Biochemist: The target is an N-acetyltransferase from Eubacteriales: MEITFDDITLRDYRLSDVEDEVRWTNEDTAWFYSDTPWGKLEPADPGELREDMLQIISELPDIRWRFEIETAGRHIGMVSSYYLDENFEPTPWASIDQHKNAQENSSVRGLGVEICEMDFWGRGIGGKALKALMEYYRGWGEHRFILETWSGNTRMLGCARKLGFTQVKRRKGAYTVDGKKYDGLVLEKCI

The starting binder is a nanobody, numbered sequentially along its chain: QVQLQESGGGLVQAGGSLRLSCTTSGFPFTRYTDSWFRQAPGEEREFVGAIGSYSDDTDYADSVKGRFTISRDNAKNTFYLQMNSLKTEDTAVYYCAKSRRYSDEELIPWMSYWGQGTQVTVSS

The predicted pose of the binder on its target:
Amino acid sequence: MEITFDDITLRDYRLSDVEDEVRWTNEDTAWFYSDTPWGKLEPADPGELREDMLQIISELPDIRWRFEIETAGRHIGMVSSYYLDENFEPTPWASIDQHKNAQENSSVRGLGVEICEMDFWGRGIGGKALKALMEYYRGWGEHRFILETWSGNTRMLGCARKLGFTQVKRRKGAYTVDGKKYDGLVLEKCI
Amino acid sequence: QVQLQESGGGLVQAGGSLRLSCTTSGFPFTRYTDSWFRQAPGEEREFVGAIGSYSDDTDYADSVKGRFTISRDNAKNTFYLQMNSLKTEDTAVYYCAKSRRYSDEELIPWMSYWGQGTQVTVSS
């Protein structure tokens, strides 16, 4: 599947993408630590990742949960989604029917975006990719979307504001970064 | 189809021990970060601990260090939380999760799979 929006393409994963994902996980990791400075990125084994992606590609659901981002002929990152309940907690996976949209699963659609190639930062590509992803789910009858971030992620907060997201929940002091407390933020857009 | 199911919850006296299990299925033979979280009544879900992929590196919340131990048995597709020296403050619903990205205090939600939860109650 392929979705064209402005100068970007959202597309299904290809096995040739394994090389980029391994590099982004093992070497070019700034995309992760800029979003998740408290985290520890586990090194990827190329052979294991390839086997995983073969299985995932063979079993793609009708309603996708992940797309790769391409622009200017370059693979630069991904968008993804997940399910949250009415309290913005993860919906237990055993209760999810992948043939149903988020509303039919008594859930709301959480969204994620990663621009893994740093030379593509600051060009509004993340915002375009999120907008394209929301339009994809609107085609499935979904209208509510969540972005989860933290109070120190000024780039994501600026992106979310431009897209019309508003804060609906604050997890006070949820993260510690360099000895300083930051909040977890739940942002919502209805379309 | 990917599934996770916690088991081993229950009622235990303070100072006692309990072992939780997370049985998984439908995951490829790939490595994931295996994690435990908990949520007490009226509180936010909080990180308990994680064990990394093949390296067996572990990390724990300060409130449980030295008392809780994460381990796994890949042959059984199961990972565990051994809880010793339990306190009434450990009373919560405990959730297992698997993620492709390791995080000390927060899983990346779109890269993570969560179980249904199991109740642990520690009486004084």

Structural biologist: All the structures and binding effects we discuss are computed predictions, not measurements.

Biochemist: The first round is Asp104Thr in the binder's CDR3, where the aspartate only grazes the target's Trp38, Gly39 and Lys40. Is the variant worse at binding than our reference, the starting design?

Structural biologist: No, it is predicted to be better, and it becomes the reference. Thr104 just brushes the target's Lys40, so the contacts don't explain the gain.

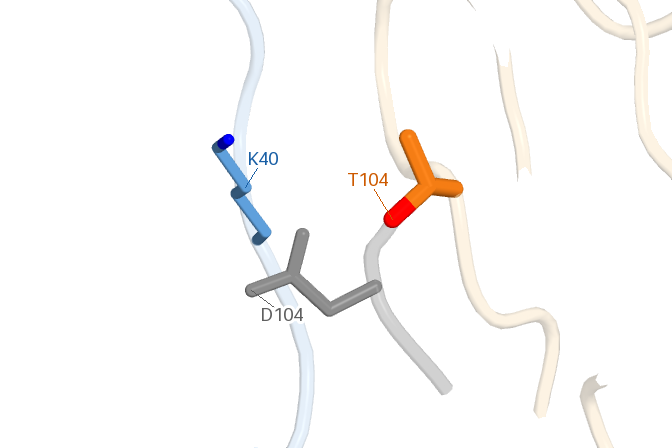
Asp104Thr beside target Lys40, with the old binder overlaid on the new pose, the old side chain gray, the new one orange and the target blue. In every panel, a dashed line is a polar contact in that particular model; only those that persist from model to model count as bonds in the text.

Biochemist: Trp110Arg replaces a CDR3 tryptophan that rests against the target's Met78 and Ser80. Does this variant bind less well than the reference?

Structural biologist: No, it is predicted to bind better, and the mutation is kept. Arg110 lies against the target's Tyr82 and forms a salt bridge with its Glu114. The binder's CDR1 also gains contacts with target Asp52, Met53 and Ile56. Arginine probably suits this site because its long chain can still pack while its positive tip pairs with an acid.

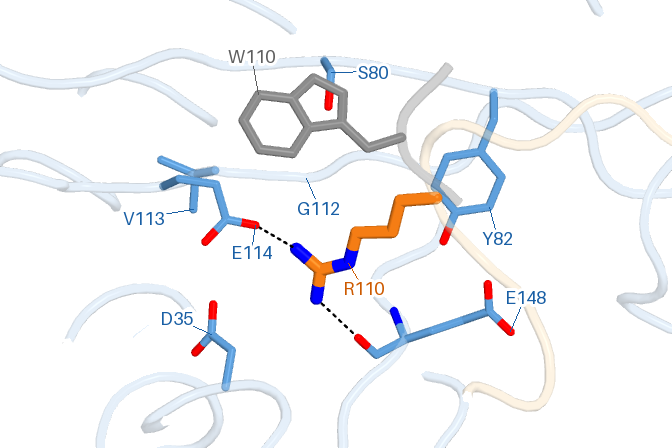
Trp110Arg among target residues including Ser80, Tyr82 and Glu114.

Biochemist: Leu107Asp changes a CDR3 leucine with no lasting target contact. Does the variant outperform the reference?

Structural biologist: No, it is predicted to underperform, so leucine stays. Asp107 meets the target's Trp38 and Tyr175, hydrogen bonding to the latter, while the binder's Tyr54 changes partners. Partly stripping water from a charge beside aromatic rings may cost more than the new bond returns.

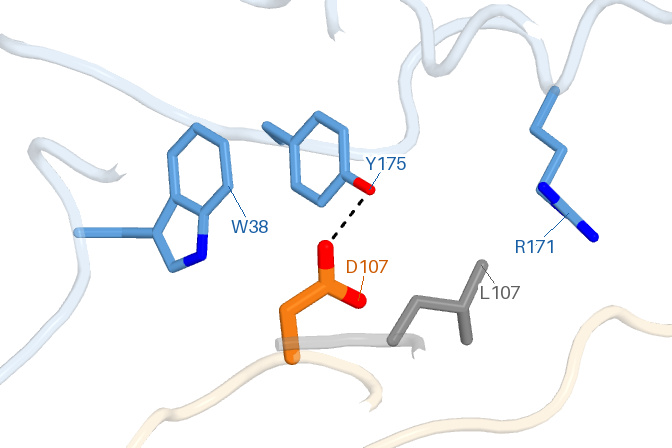
Leu107Asp with target Trp38, Arg171 and Tyr175.

Biochemist: The binder's Arg101, in CDR3, leans on target Trp31 but sits near the similarly charged target Arg66. Does Arg101Asn weaken or strengthen binding?

Structural biologist: It weakens predicted binding and is dropped. Asn101 hardly reaches the target's Phe32, and the binder's Tyr54 again changes partners. Losing a large side chain's packing seems to outweigh any relief from repulsion.

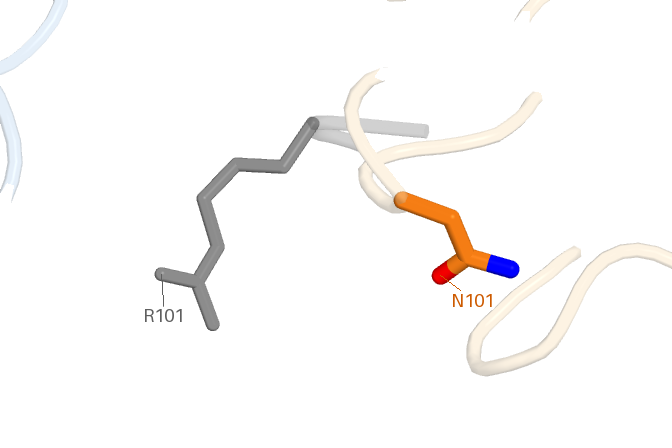
Arg101Asn, with the old binder overlaid on the new pose and no target residue near enough to draw.

Biochemist: Ile108 in CDR3 has no consistent target contact in the reference. How does Ile108Gln compare?

Structural biologist: It probably matches the reference in predicted binding, so isoleucine remains. Gln108 finds no steady partner either, which may be why the added polarity matters little.

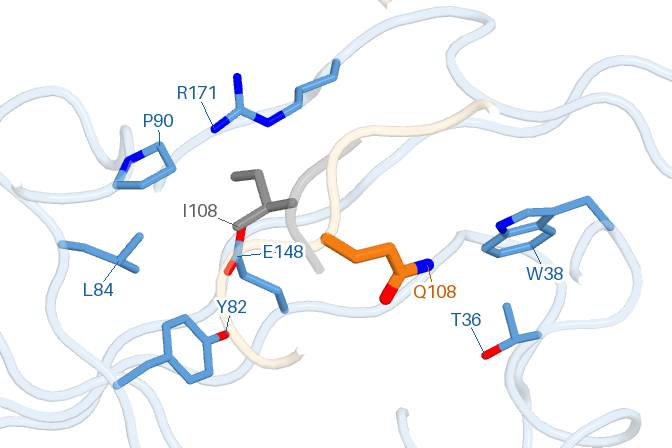
Ile108Gln with surrounding target residues including Thr36, Trp38, Tyr82 and Glu148.

Biochemist: Pro28 in CDR1 sits against Ile56 on a target helix. Does Pro28Gln give the target a stronger partner than the reference?

Structural biologist: No, a weaker one by prediction, and proline is retained. Gln28 only skims the target's Asp52, Gln55, Ile56 and Glu59, and the binder's Met111 loses contact with target Trp65. A compact, rigid ring probably suits the nonpolar isoleucine better than a flexible polar chain does.

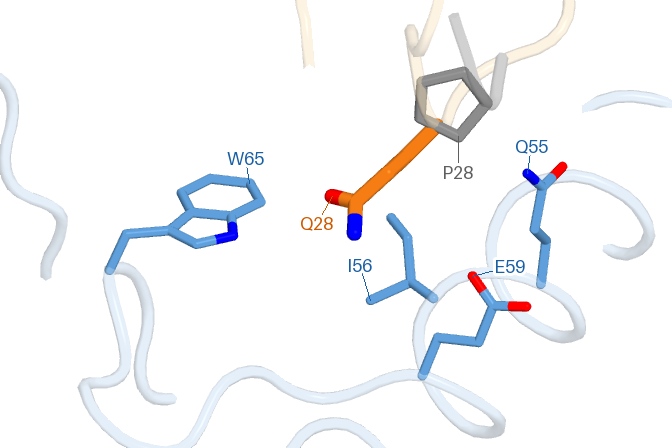
Pro28Gln near target Gln55, Ile56, Glu59 and Trp65.

Biochemist: Tyr113Ile replaces a CDR3 tyrosine lying against the target's Trp93. Is this variant worse at binding than the reference?

Structural biologist: Yes, it is predicted to be worse, so tyrosine stays. Ile113 still touches that tryptophan, but CDR1 loses contacts with target Asp52, Met53 and Ile56, even as binder Arg110 gains a salt bridge to target Asp35. The aromatic pairing may help seat the whole nanobody in a way that a branched aliphatic chain cannot.

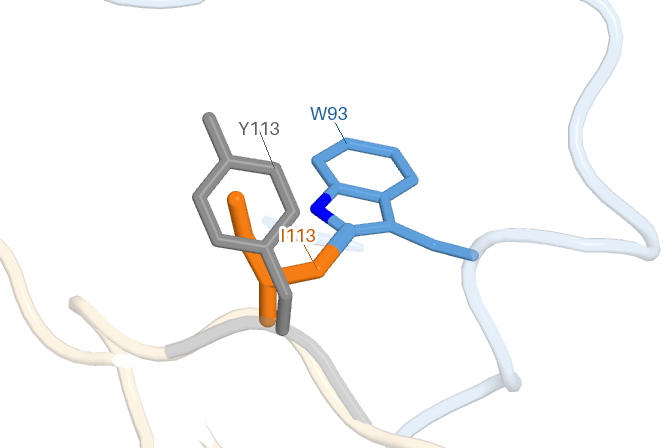
Tyr113Ile beside target Trp93.

Biochemist: Thr33Ala/Tyr54Gly changes two loops. Thr33 in CDR1 grazes target Glu42. Tyr54 in CDR2 lies along the target's Pro43, Ala44 and Asp45, hydrogen bonding to the Asp45 backbone and to target Glu48. Does the variant bind less well?

Structural biologist: No, just as well in the predictions, and the reference is unchanged. Ala33 has no stable contact, and Gly54 only brushes target Glu42. Binder Arg110 gains a salt bridge to target Asp35, which might offset the lost tyrosine contacts, but the effects of the two mutations can't be separated.

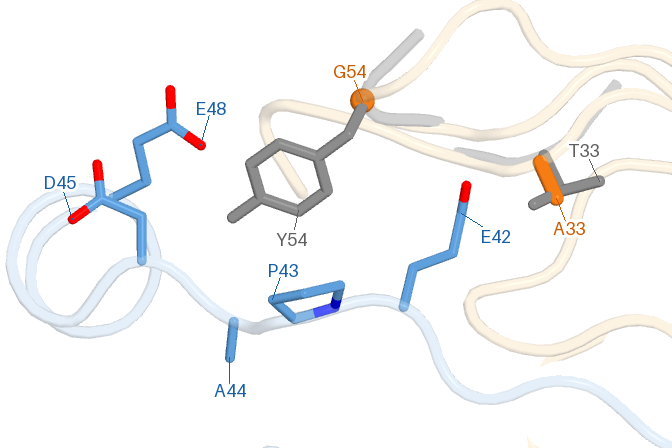
Thr33Ala/Tyr54Gly with target Glu42, Pro43, Ala44, Asp45 and Glu48.

Biochemist: Tyr102 in CDR3 makes only glancing contact with the target's Lys40. Does Tyr102Met outperform the reference?

Structural biologist: No, it is expected to underperform and is set aside. Met102 settles against target Glu42, but binder Arg100 loses its salt bridge to target Glu21, and binder Tyr54 loses its hydrogen bond to the target's Asp45 backbone. The ring at 102 may therefore help position other binder residues.

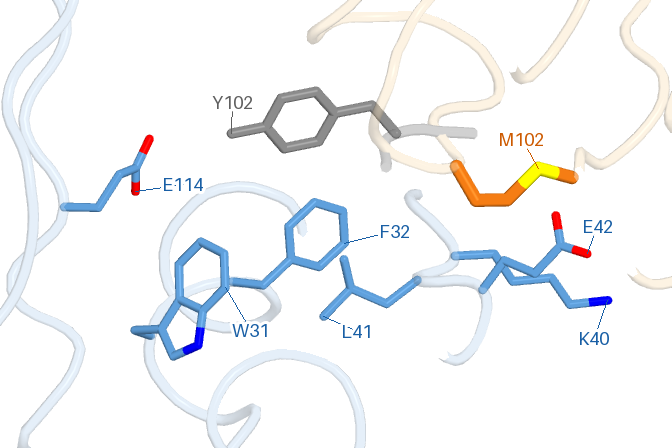
Tyr102Met with target residues including Lys40, Leu41 and Glu42.

Biochemist: Arg101Tyr returns to the CDR3 arginine that touches target Trp31 and lies near target Arg66. Does it weaken or strengthen binding?

Structural biologist: Neither; predicted binding is steady, and arginine stays. The pose shifts, with Tyr101 against the target's Phe32, Thr36 and Gly39, while binder Glu44 loses its salt bridge to target Lys169. Since asparagine fares worse here, a side chain large enough to pack seems more important than charge.

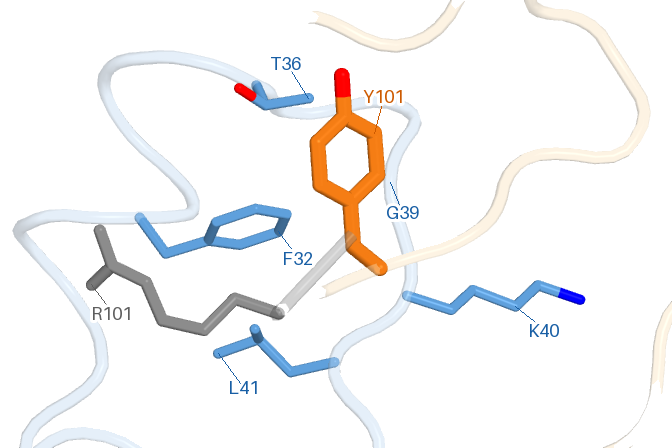
Arg101Tyr with target Phe32, Thr36, Gly39, Lys40 and Leu41, the old binder overlaid on the new pose.

Biochemist: In Asp57Glu/Met111Trp, the CDR2 aspartate starts with no regular partner, and the CDR3 methionine rests on target Trp65. How does the pair compare with the reference?

Structural biologist: It probably outperforms it, going by the predictions, and both mutations carry forward. Trp111 fits against the target's Trp31, Phe32 and Glu114, Glu57 lightly touches target Lys40, and binder Phe29 gains contact with target Leu49. A larger ring among aromatics and a longer acid near a lysine could both help, so neither gets sole credit.

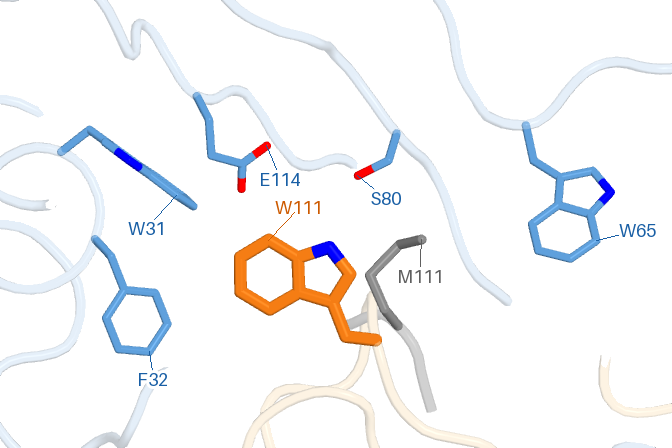
Met111Trp with target Trp31, Phe32, Trp65, Ser80 and Glu114.

Biochemist: Pro109 in CDR3 sits against the target's Tyr82. Does Pro109Arg give the target a stronger partner?

Structural biologist: Yes, a stronger one is predicted, and it becomes the reference. Arg109 keeps that contact, reaches target Pro90 and forms salt bridges with target Glu89 and Glu148. Pairing with those acids probably outweighs repulsion from the target's nearby Arg171.

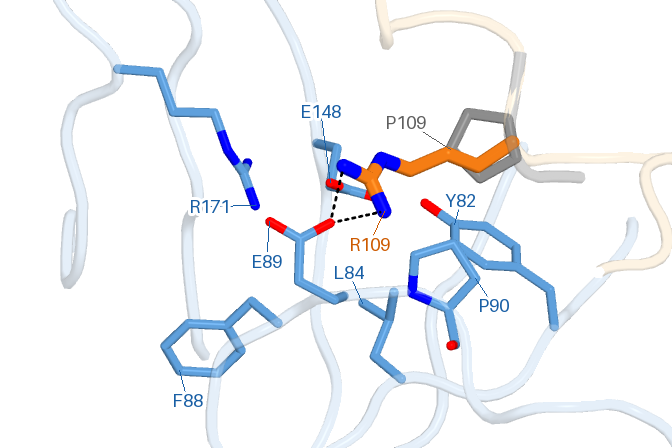
Pro109Arg among target residues including Tyr82, Glu89, Pro90, Glu148 and Arg171.

Biochemist: The binder's Leu107 still has no steady hold on the target. Is Leu107Val worse at binding than the reference?

Structural biologist: No, it is computed to be equivalent, and leucine is retained. Val107 also lacks a lasting contact, so trimming this side chain plausibly costs little, although binder Thr33 loses a hydrogen bond to target Glu42.

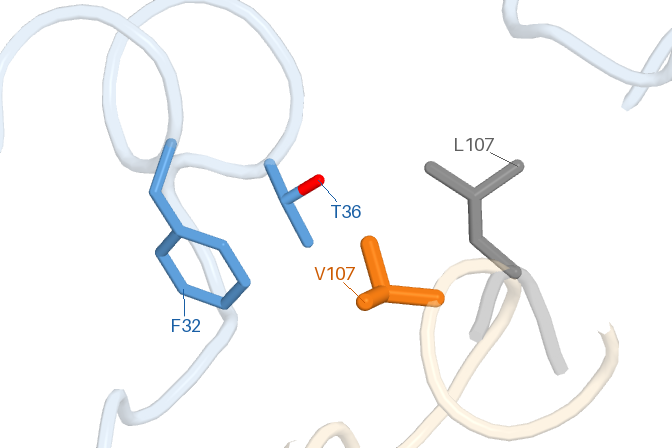
Leu107Val with target Phe32 and Thr36, the old binder overlaid on the new pose.

Biochemist: Leu107Gln makes that same unengaged position polar. Does it bind less well than the reference?

Structural biologist: No, it is expected to bind just as well, so the reference stands. Gln107 has no consistent partner, while the binder's Arg101 and Glu105 trade some contacts for others. Tolerance of valine and glutamine suggests that aspartate's trouble is its charge, though that comparison uses an earlier reference.

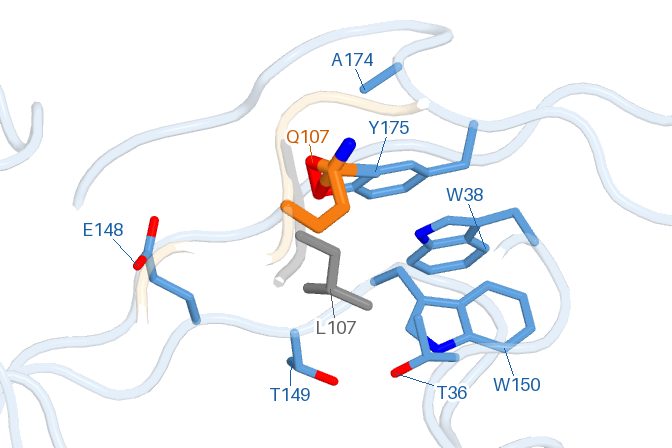
Leu107Gln with target residues including Thr36, Trp38, Trp150 and Tyr175.

Biochemist: Tyr54Asn/Tyr113Thr replaces the CDR2 tyrosine now resting on target Pro43 and the CDR3 tyrosine on target Trp93. Does it outperform the reference?

Structural biologist: No, it is predicted to underperform by a wide margin and is dropped. Asn54 scarcely reaches target Glu48. Thr113 still meets target Trp93, but CDR1 loses contacts with the target's Glu42, Glu48 and Leu49. That resembles Tyr113Ile and suggests that losing the ring at 113 contributes, but this round isolates neither mutation.

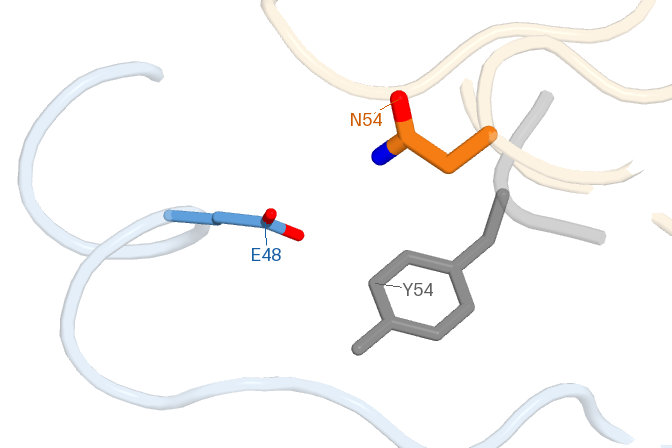
Tyr54Asn near target Glu48, the old binder overlaid on the new pose.

Biochemist: Which design is best overall?

Structural biologist: The one carrying Asp57Glu/Asp104Thr/Pro109Arg/Trp110Arg/Met111Trp. It is predicted to bind far better than the start, with a confidently modelled interface. Its sequence is: QVQLQESGGGLVQAGGSLRLSCTTSGFPFTRYTDSWFRQAPGEEREFVGAIGSYSDETDYADSVKGRFTISRDNAKNTFYLQMNSLKTEDTAVYYCAKSRRYSTEELIRRWSYWGQGTQVTVSS

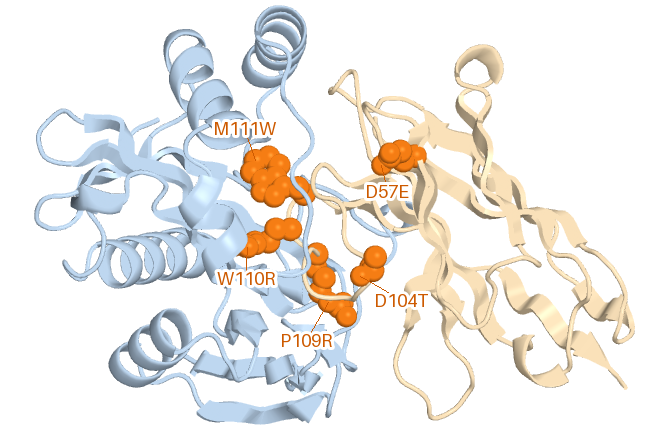
The final complex, with the target pale blue, the binder pale orange and the side chains that differ from the start as orange spheres.

Biochemist: What does this target want from a binder?

Structural biologist: The predictions favor long, positive side chains at binder positions 109 and 110, where arginines flank the target's Tyr82 and pair with its Glu89, Glu148 and Glu114. They also favor tryptophan at 111 together with glutamate at 57. In the final model, that tryptophan lies against target Trp65 and Arg66, and the glutamate forms a salt bridge with target Lys40. Threonine is preferred to aspartate at 104, for no clear structural reason.

They also favor keeping the binder's Tyr113 against target Trp93, its Pro28 against target Ile56, its Tyr102 beside target Lys40, and a large side chain at 101. Other modelled contacts go untested by mutation: binder Phe29, Thr30 and Arg31 line a target helix, while in the framework Glu44 pairs with target Lys169 and Arg171, Arg45 pairs with target Glu89, and Trp114 sits on target Pro90.

On the binder, the predictions argue against a short polar residue at 101, glutamine at 28, and giving up the rings at 102 or 113. Position 107 accepts the neutral side chains tried, but aspartate is best avoided there, even though it adds contacts.